# Substitutions in a nanobody against Methanosarcina mazei transcription factor E

The starting design is a 122-residue nanobody (VHH), modelled against transcription factor E from Methanosarcina mazei with all three CDR loops and part of its framework touching the target.

Target sequence: MVDLNDKVIRGYLRSLVGDDGLKMIEQMPEGNVTDEEIAAKTGVLLNTVRRTLFILYENKFAIVVRERDSNSGWLTYLWHLDFSDIEHQLMREKKRLLRNLKTRLEFEENHVFYVCPQGCVRLLFDEATETEFLCPMCGEDLVYYDNSRFVGVLKKRVEALSSA

Starting nanobody: QVQLVESGGGVVQPGRSLRLSCAASGFISKFSVLGWYRQAPGKQRELVASIFDMLGDANYADSVKGRFTISRDNSKNTMYLQMNSLKPEDTAVYYCATDVSTSGTDDSADHWGQGTQVTVSS

In silico complex, binder last:
Amino acid sequence: MVDLNDKVIRGYLRSLVGDDGLKMIEQMPEGNVTDEEIAAKTGVLLNTVRRTLFILYENKFAIVVRERDSNSGWLTYLWHLDFSDIEHQLMREKKRLLRNLKTRLEFEENHVFYVCPQGCVRLLFDEATETEFLCPMCGEDLVYYDNSRFVGVLKKRVEALSSA
Amino acid sequence: QVQLVESGGGVVQPGRSLRLSCAASGFISKFSVLGWYRQAPGKQRELVASIFDMLGDANYADSVKGRFTISRDNSKNTMYLQMNSLKPEDTAVYYCATDVSTSGTDDSADHWGQGTQVTVSS
């Protein structure tokens, strides 16, 4: 169901499960299969298969079905992959990143900063008044820090992520 | 790299209980499936219990279900097999192992203990 040729989807999955995990996903047998069957079919080591299945399971991309084997009596674990929610998961990740960027942008836009020329500290205006505009580390006069270039970079990143 | 040492075996009367311990030295992945095998004289080794901590599940052979309980104490890096209502047919050498089958087939596990004898007789 999922388009593994989509570069965004492949990149996301690679970041979650690594190269060997992506190999497992690409070569996943059809139907409900055991972790041992996956390892045999894909050539991926069994412990890597189990790790990959766990990561996918936590992200709702793998389903485990517990089945009692009528011959052996064992409770058998059968796996299949389900990527039907992957676009929703990607959207959630994008929203989280965007929220973090907007929070940083708001902080930078709404505060005035002073820096030590020696690189010791960057202080908010209120903090700088408490030190009488002297660096608490080295005693040098603090200077106004013009963060407008950094704000511009943050604005560009927010705009790029919002339109993607 | 991991070594497994079983203890707690012995000779007991039918109906009694034993608790086997499997102390591990070295790293055991949280994604490993741990288990207990047993081998009676003249019989094939069989997987009797397994624990898959990642899913929160334990699995048992029908011959021991309801009587045996597998558990793990990660703080002591130790796995246990509580064996209640023992029967003469439970007489075997018991082995603990890592990376055991999740389907109950008798595949080779990654690491094995040396075994501990359990004998149930009057």

Residues are numbered sequentially along each chain, without an antibody numbering scheme. All structures and binding effects here are computational estimates that only experiments could confirm.

CDR1 lies against a target helix, with binder F31 on target R51 and F54, and binder V33 on target R50. In CDR2, binder M54 also meets target F54, binder F52 rests on target Y77, and binder L55 sits among target Y57, Y77 and W79. Binder D57 forms a salt bridge with target R66 and a hydrogen bond with target Y77, while binder N59 lies along target W74 and L75.

In CDR3, binder D99 makes polar contacts with target N47 and R50, and binder S101 and T102 hydrogen-bond to the acidic patch of target D35 and E36. From the framework, binder L47 touches target W74 and binder D62 pairs with target R68, which also has the like charge of binder K65 nearby.

## Variant 1: F31->E

Replacing binder F31 in CDR1 with glutamate is predicted to improve binding. The phenylalanine lies against target R51 and F54. Glutamate keeps both contacts, reaches target R50 and forms a salt bridge with R51. Its methylene groups can still lie against the helix while its carboxylate complements the arginines, which probably explains the gain.

Elsewhere, binder K30 now touches target F54 and binder M54 reaches target Y57. The salt bridges of binder D62 and D99 are lost, as is a hydrogen bond from the binder T102 backbone to target E36. This variant becomes the running best.

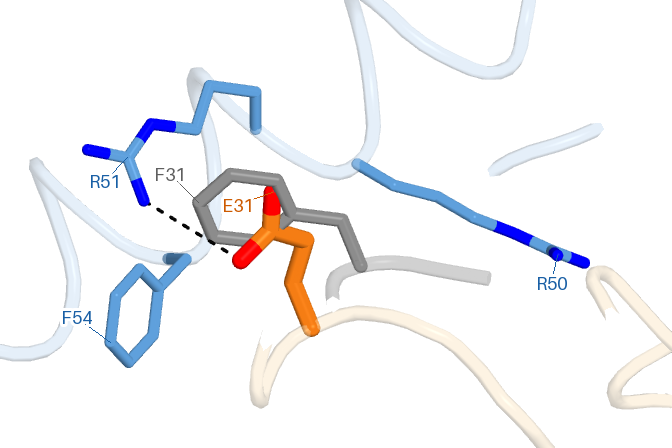
Binder F31->E, with the old side chain in gray, the new one in orange, and target R50, R51 and F54 in blue. Only one of the repeated predictions is pictured each time, with dashes for its possible hydrogen bonds; a bond that most other predictions lack is treated as absent in the text.

## Variant 2: D99->T

With threonine in place of binder D99 in CDR3, predicted affinity is about the same. In the running best, the aspartate only grazes target N47 and R50. Threonine settles against R50, but hydrogen bonds from binder S101 to target E36 and from binder T102 to target D35 disappear. The gain and losses may cancel, and D99 stays.

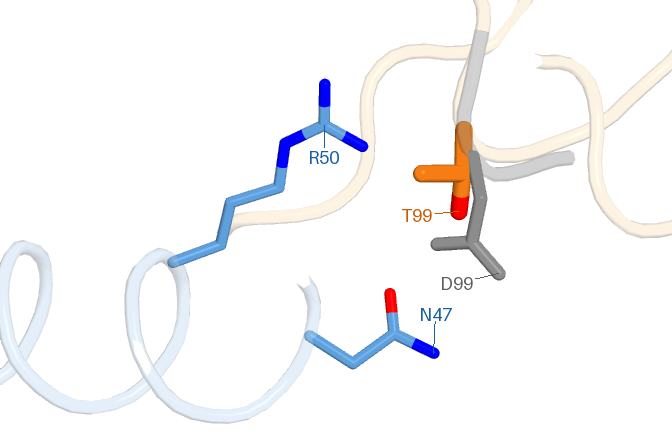
Binder D99->T beside target N47 and R50.

## Variant 3: D57->G

Computed binding goes down when binder D57 in CDR2 becomes glycine. Aspartate lies against target R66 and Y77, making a salt bridge to the first and a hydrogen bond to the second. Glycine offers only a backbone hydrogen bond to Y77.

A few contacts form elsewhere, but binder E31 loses its salt bridge, binder L47 leaves target W74, and binder M54 leaves target Y57. Removing the charge partner of target R66 is the likeliest cause, perhaps compounded by a more flexible loop. The running best keeps D57.

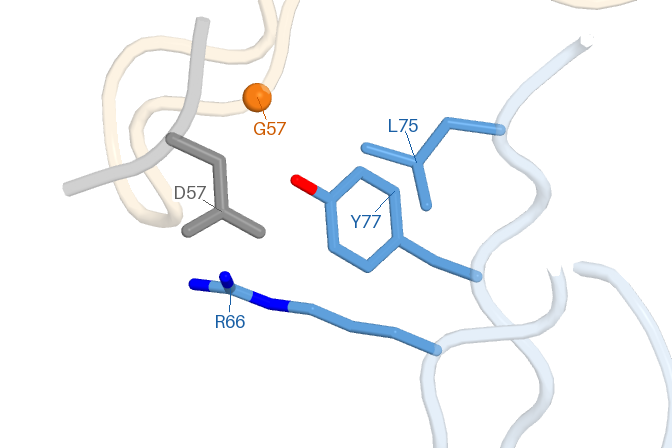
Binder D57->G with target R66, L75 and Y77.

## Variant 4: E31->I

Isoleucine at binder position 31 is predicted to impair binding severely. Glutamate contacts target R50, R51 and F54, whereas the isoleucine variant cannot be placed reliably on the target, leaving no new contacts to inspect. Lost charge pairing may contribute, but the starting phenylalanine is also uncharged and does sit on this helix, so branching near the backbone may be a further problem. E31 stays.

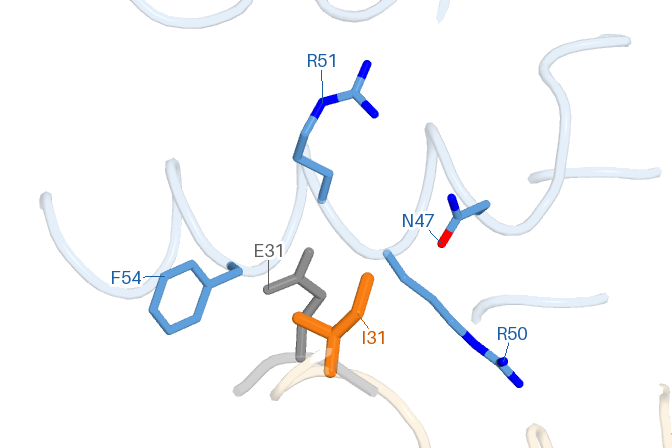
Binder E31->I with target N47, R50, R51 and F54.

## Variant 5: S103->Y

Changing binder S103 in CDR3 to tyrosine gives a far lower predicted affinity. The serine makes only glancing contact with target E36 and T76, and the tyrosine variant has no dependable modelled arrangement. A large ring may crowd this spot or reshape the loop, though there are no contacts to confirm either idea. The substitution is dropped.

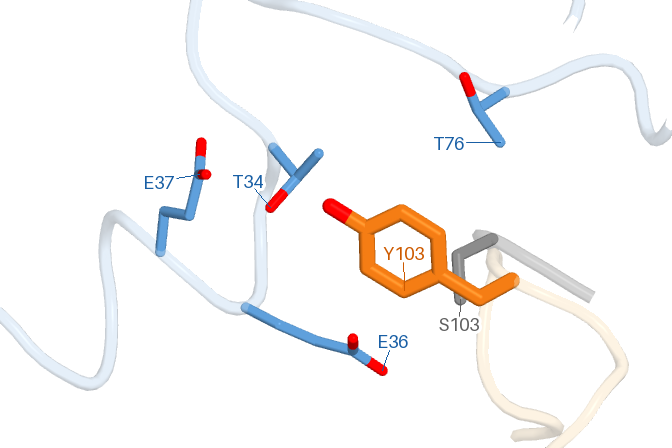
Binder S103->Y near target T34, E36, E37 and T76.

## Variant 6: M54->L

Leucine in place of binder M54 in CDR2 is predicted to destabilize the complex greatly. Methionine lies against an aromatic cluster of target F54, Y57 and W79. With leucine, the position of the nanobody becomes uncertain. Both residues are hydrophobic and similar in size, which suggests that shape matters: a flexible, unbranched chain may fit among the rings where a forked one cannot. M54 is retained.

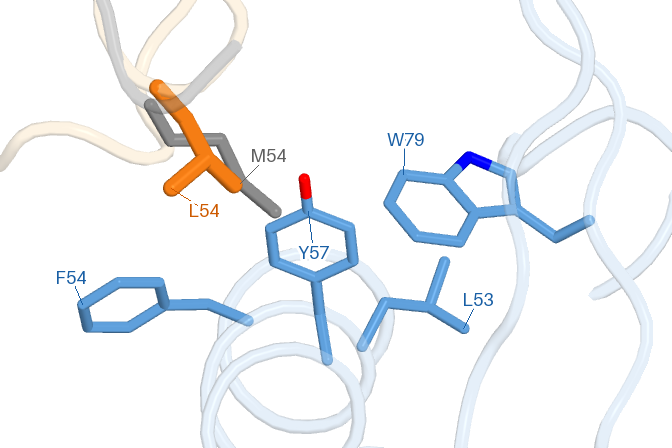
Binder M54->L with target L53, F54, Y57 and W79.

## Variant 7: E31->Y

Predicted affinity is lower with tyrosine replacing binder E31. The ring keeps contact with target R51 and F54 and adds target I55, but gives up target R50 and the salt bridge to R51. Binder M54 also loses touch with target Y57 and W79. As with the starting phenylalanine, aromatic packing here appears to be worth less than a complementary charge. The running best is unchanged.

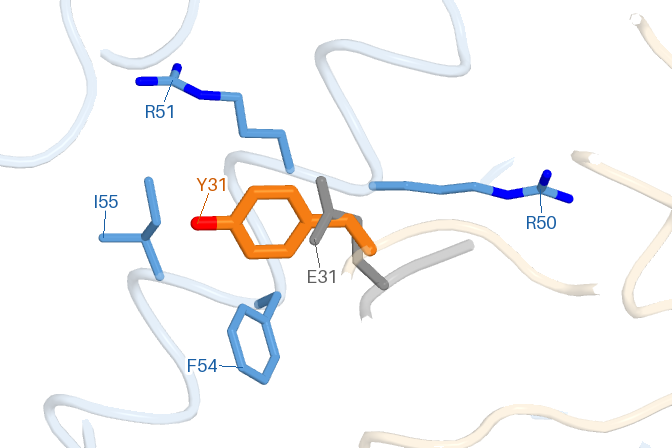
Binder E31->Y beside target R50, R51, F54 and I55.

## Variant 8: M54->T

When binder M54 becomes threonine, computed binding goes down sharply. Methionine reaches target F54, Y57 and W79, while the threonine variant yields no trustworthy model of the complex. Threonine is short, branched and polar, so it plausibly lacks both the reach and the nonpolar surface to cover these rings. Methionine stays.

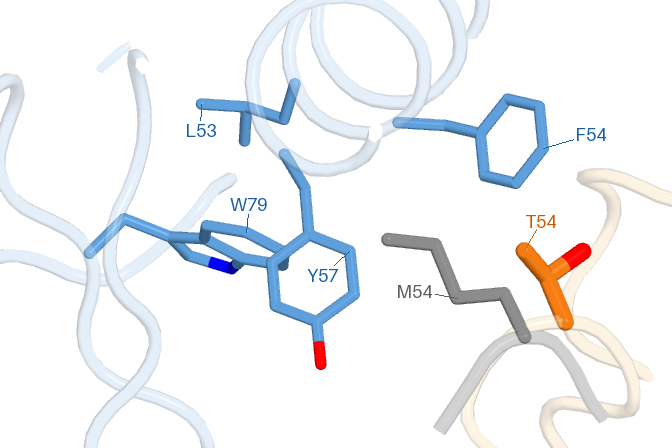
Binder M54->T with target L53, F54, Y57 and W79.

## Variant 9: D57->E

Lengthening binder D57 to glutamate leaves computed binding essentially level. Glutamate preserves the salt bridge with target R66 and both the hydrogen bond and the packing with target Y77. Binder T102 also gains hydrogen bonding to target E36, without evident benefit. Together with the glycine result, this suggests that the carboxylate matters more than the exact length of the side chain. The running best keeps D57.

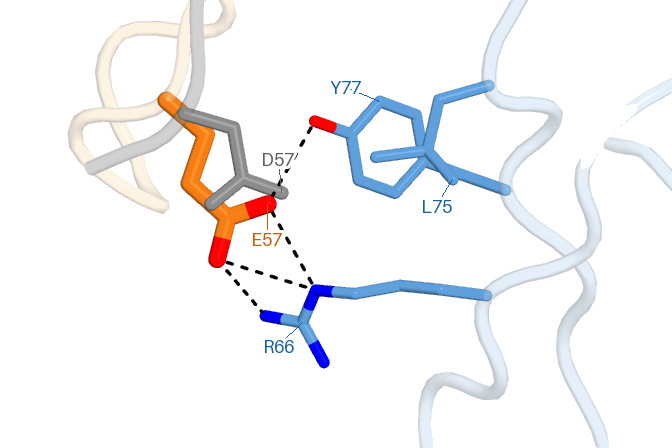
Binder D57->E beside target R66, L75 and Y77.

## Variant 10: M54->F

Phenylalanine at binder position 54 probably lowers predicted affinity, although the result is uncertain. The new ring touches target F54, Y57 and W79, just as methionine does, and binder T102 gains hydrogen bonding to target E36. These contacts do not explain a decline. A rigid ring may simply adapt less well to the cluster. The substitution is not carried forward.

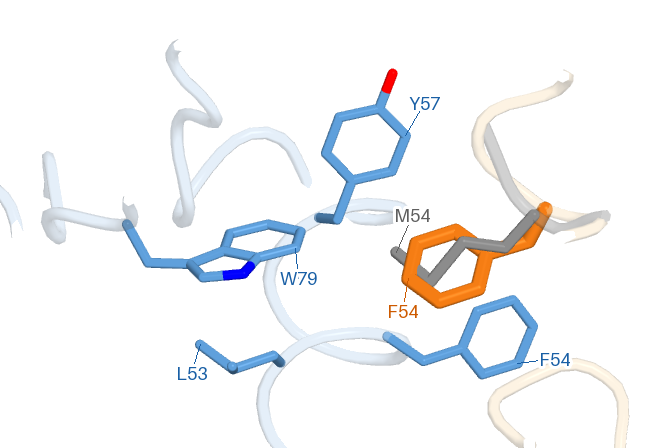
Binder M54->F with target L53, F54, Y57 and W79.

## Variant 11: D110->N

Converting binder D110 in CDR3 to asparagine is predicted to stabilize the complex. The aspartate only brushes target N47, and asparagine has no consistent target contact. Elsewhere in the loop, binder S103 comes to rest against target T34.

Direct contacts at position 110 do not account for the gain. Removing a charge while keeping nearly the same shape may change how CDR3 sits. This variant becomes the running best, carrying F31->E + D110->N.

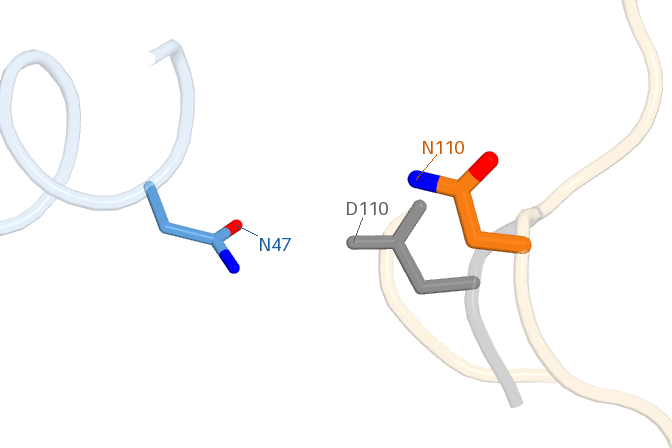
Binder D110->N with target N47.

## Variant 12: G104->M

Computed binding goes up slightly with methionine in place of binder G104 in CDR3. Glycine makes a backbone hydrogen bond to target T76, whereas methionine lays its side chain against target W74 and L75. Binder T102 gains packing against target D35, but binder S103 loses its contact with target T34 and its hydrogen bond to target E36.

Covering the hydrophobic strand residues seems to outweigh those losses by a small margin. The running best now carries F31->E + G104->M + D110->N.

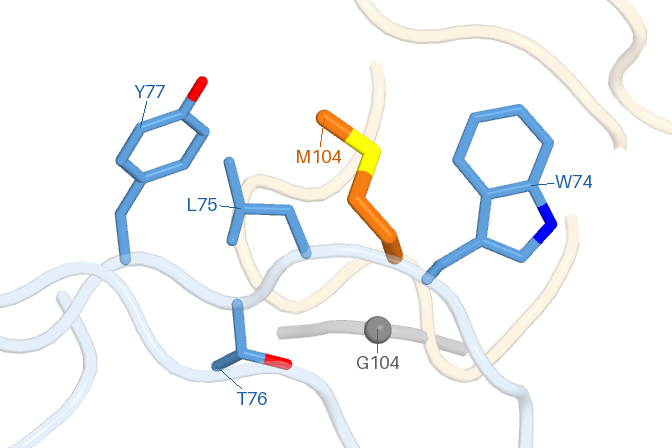
Binder G104->M alongside target W74, L75, T76 and Y77.

## Variant 13: E31->Y

Tyrosine at binder position 31, now in the presence of M104 and N110, is predicted to impair binding strongly. It touches target R50, R51 and F54, as glutamate does, but cannot form the salt bridge. Binder K30 loses target F54, and binder M54 loses target Y57 and W79. Binder L55 gains target W79, and binder N59 and K65 gain hydrogen bonds to the target backbone, evidently without compensating.

Both tyrosine variants lose the salt bridge and part of the packing of binder M54, suggesting that position 31 also affects how CDR2 is seated. E31 stays.

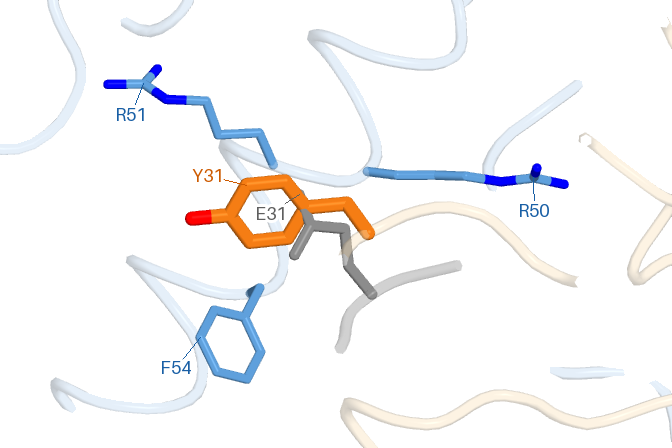
Binder E31->Y with target R50, R51 and F54.

## Variant 14: F52->W

Enlarging binder F52 in CDR2 to tryptophan makes little difference to predicted affinity. Phenylalanine touches target Y77, and the larger indole also reaches target D35, R50 and W79. Binder V33, L55 and N59 gain contacts too. However, binder D57 and N59 lose their hydrogen bonds to target Y77, and binder A61 leaves target W74. The added packing may be offset by these losses, and F52 is kept.

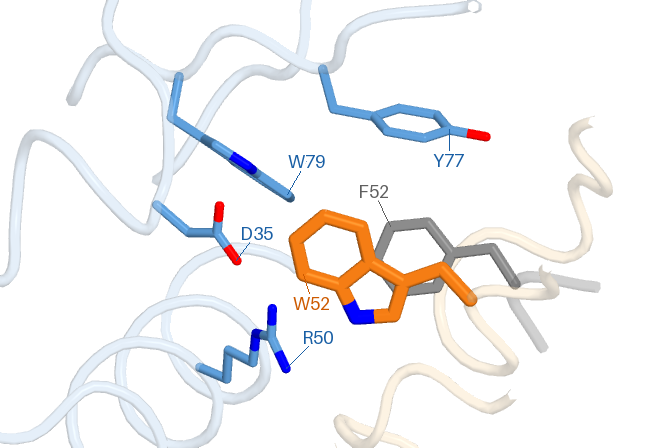
Binder F52->W among target D35, R50, Y77 and W79.

## Variant 15: M54->V

Predicted affinity is far lower when valine replaces binder M54. Methionine spans target F54, Y57 and W79, but no reliable placement emerges for the valine variant. Valine resembles threonine in shape and is nonpolar, so their shared outcome points to short reach or branching more than to polarity. The running best keeps M54.

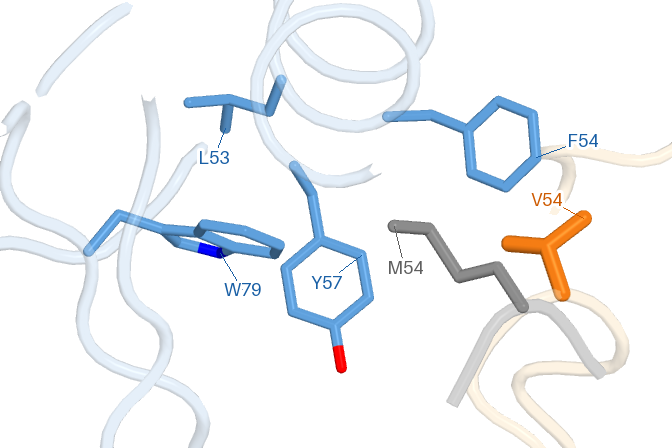
Binder M54->V with target L53, F54, Y57 and W79.

## Final design: F31->E + G104->M + D110->N

The best design overall is variant 12. Its predicted binding is far better than that of the starting nanobody, and its interface is modelled with moderate confidence.

Final nanobody: QVQLVESGGGVVQPGRSLRLSCAASGFISKESVLGWYRQAPGKQRELVASIFDMLGDANYADSVKGRFTISRDNSKNTMYLQMNSLKPEDTAVYYCATDVSTSMTDDSANHWGQGTQVTVSS

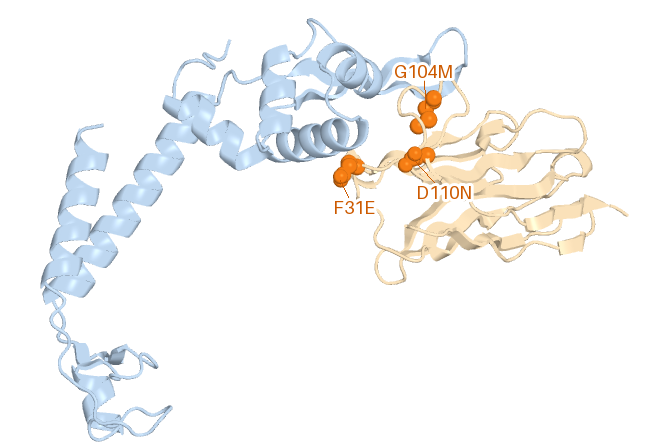
The whole final complex, with the target in pale blue, the binder in pale orange, and the side chains that differ from the start as orange spheres.

## What this target wants from a binder

The predictions favor acidic side chains facing the target's R51 and R66. Glutamate is the best residue tried at binder position 31, where it pairs with target R51. At binder position 57, aspartate and glutamate serve about equally against target R66 and Y77.

For the aromatic cluster of target F54, Y57 and W79, they favor a flexible, unbranched methionine at binder position 54, with binder F52 and L55 packing nearby. Methionine at binder position 104 adds a slight predicted benefit against target W74 and L75, and neutral asparagine is preferred to aspartate at binder position 110, apparently indirectly. Binder N59, S101 and T102 supply hydrogen bonds in the final model, though no variant tests them.

The predictions argue against isoleucine or aromatic rings at binder position 31, glycine at 57 and tyrosine at 103. At binder position 54, they strongly disfavor leucine, threonine and valine, and phenylalanine is probably a loss as well. Extra contact alone, as with tryptophan at binder position 52, brings no clear computed gain, so new packing looks most promising where it leaves the salt bridges of binder E31 and D57 and the fit of binder M54 intact.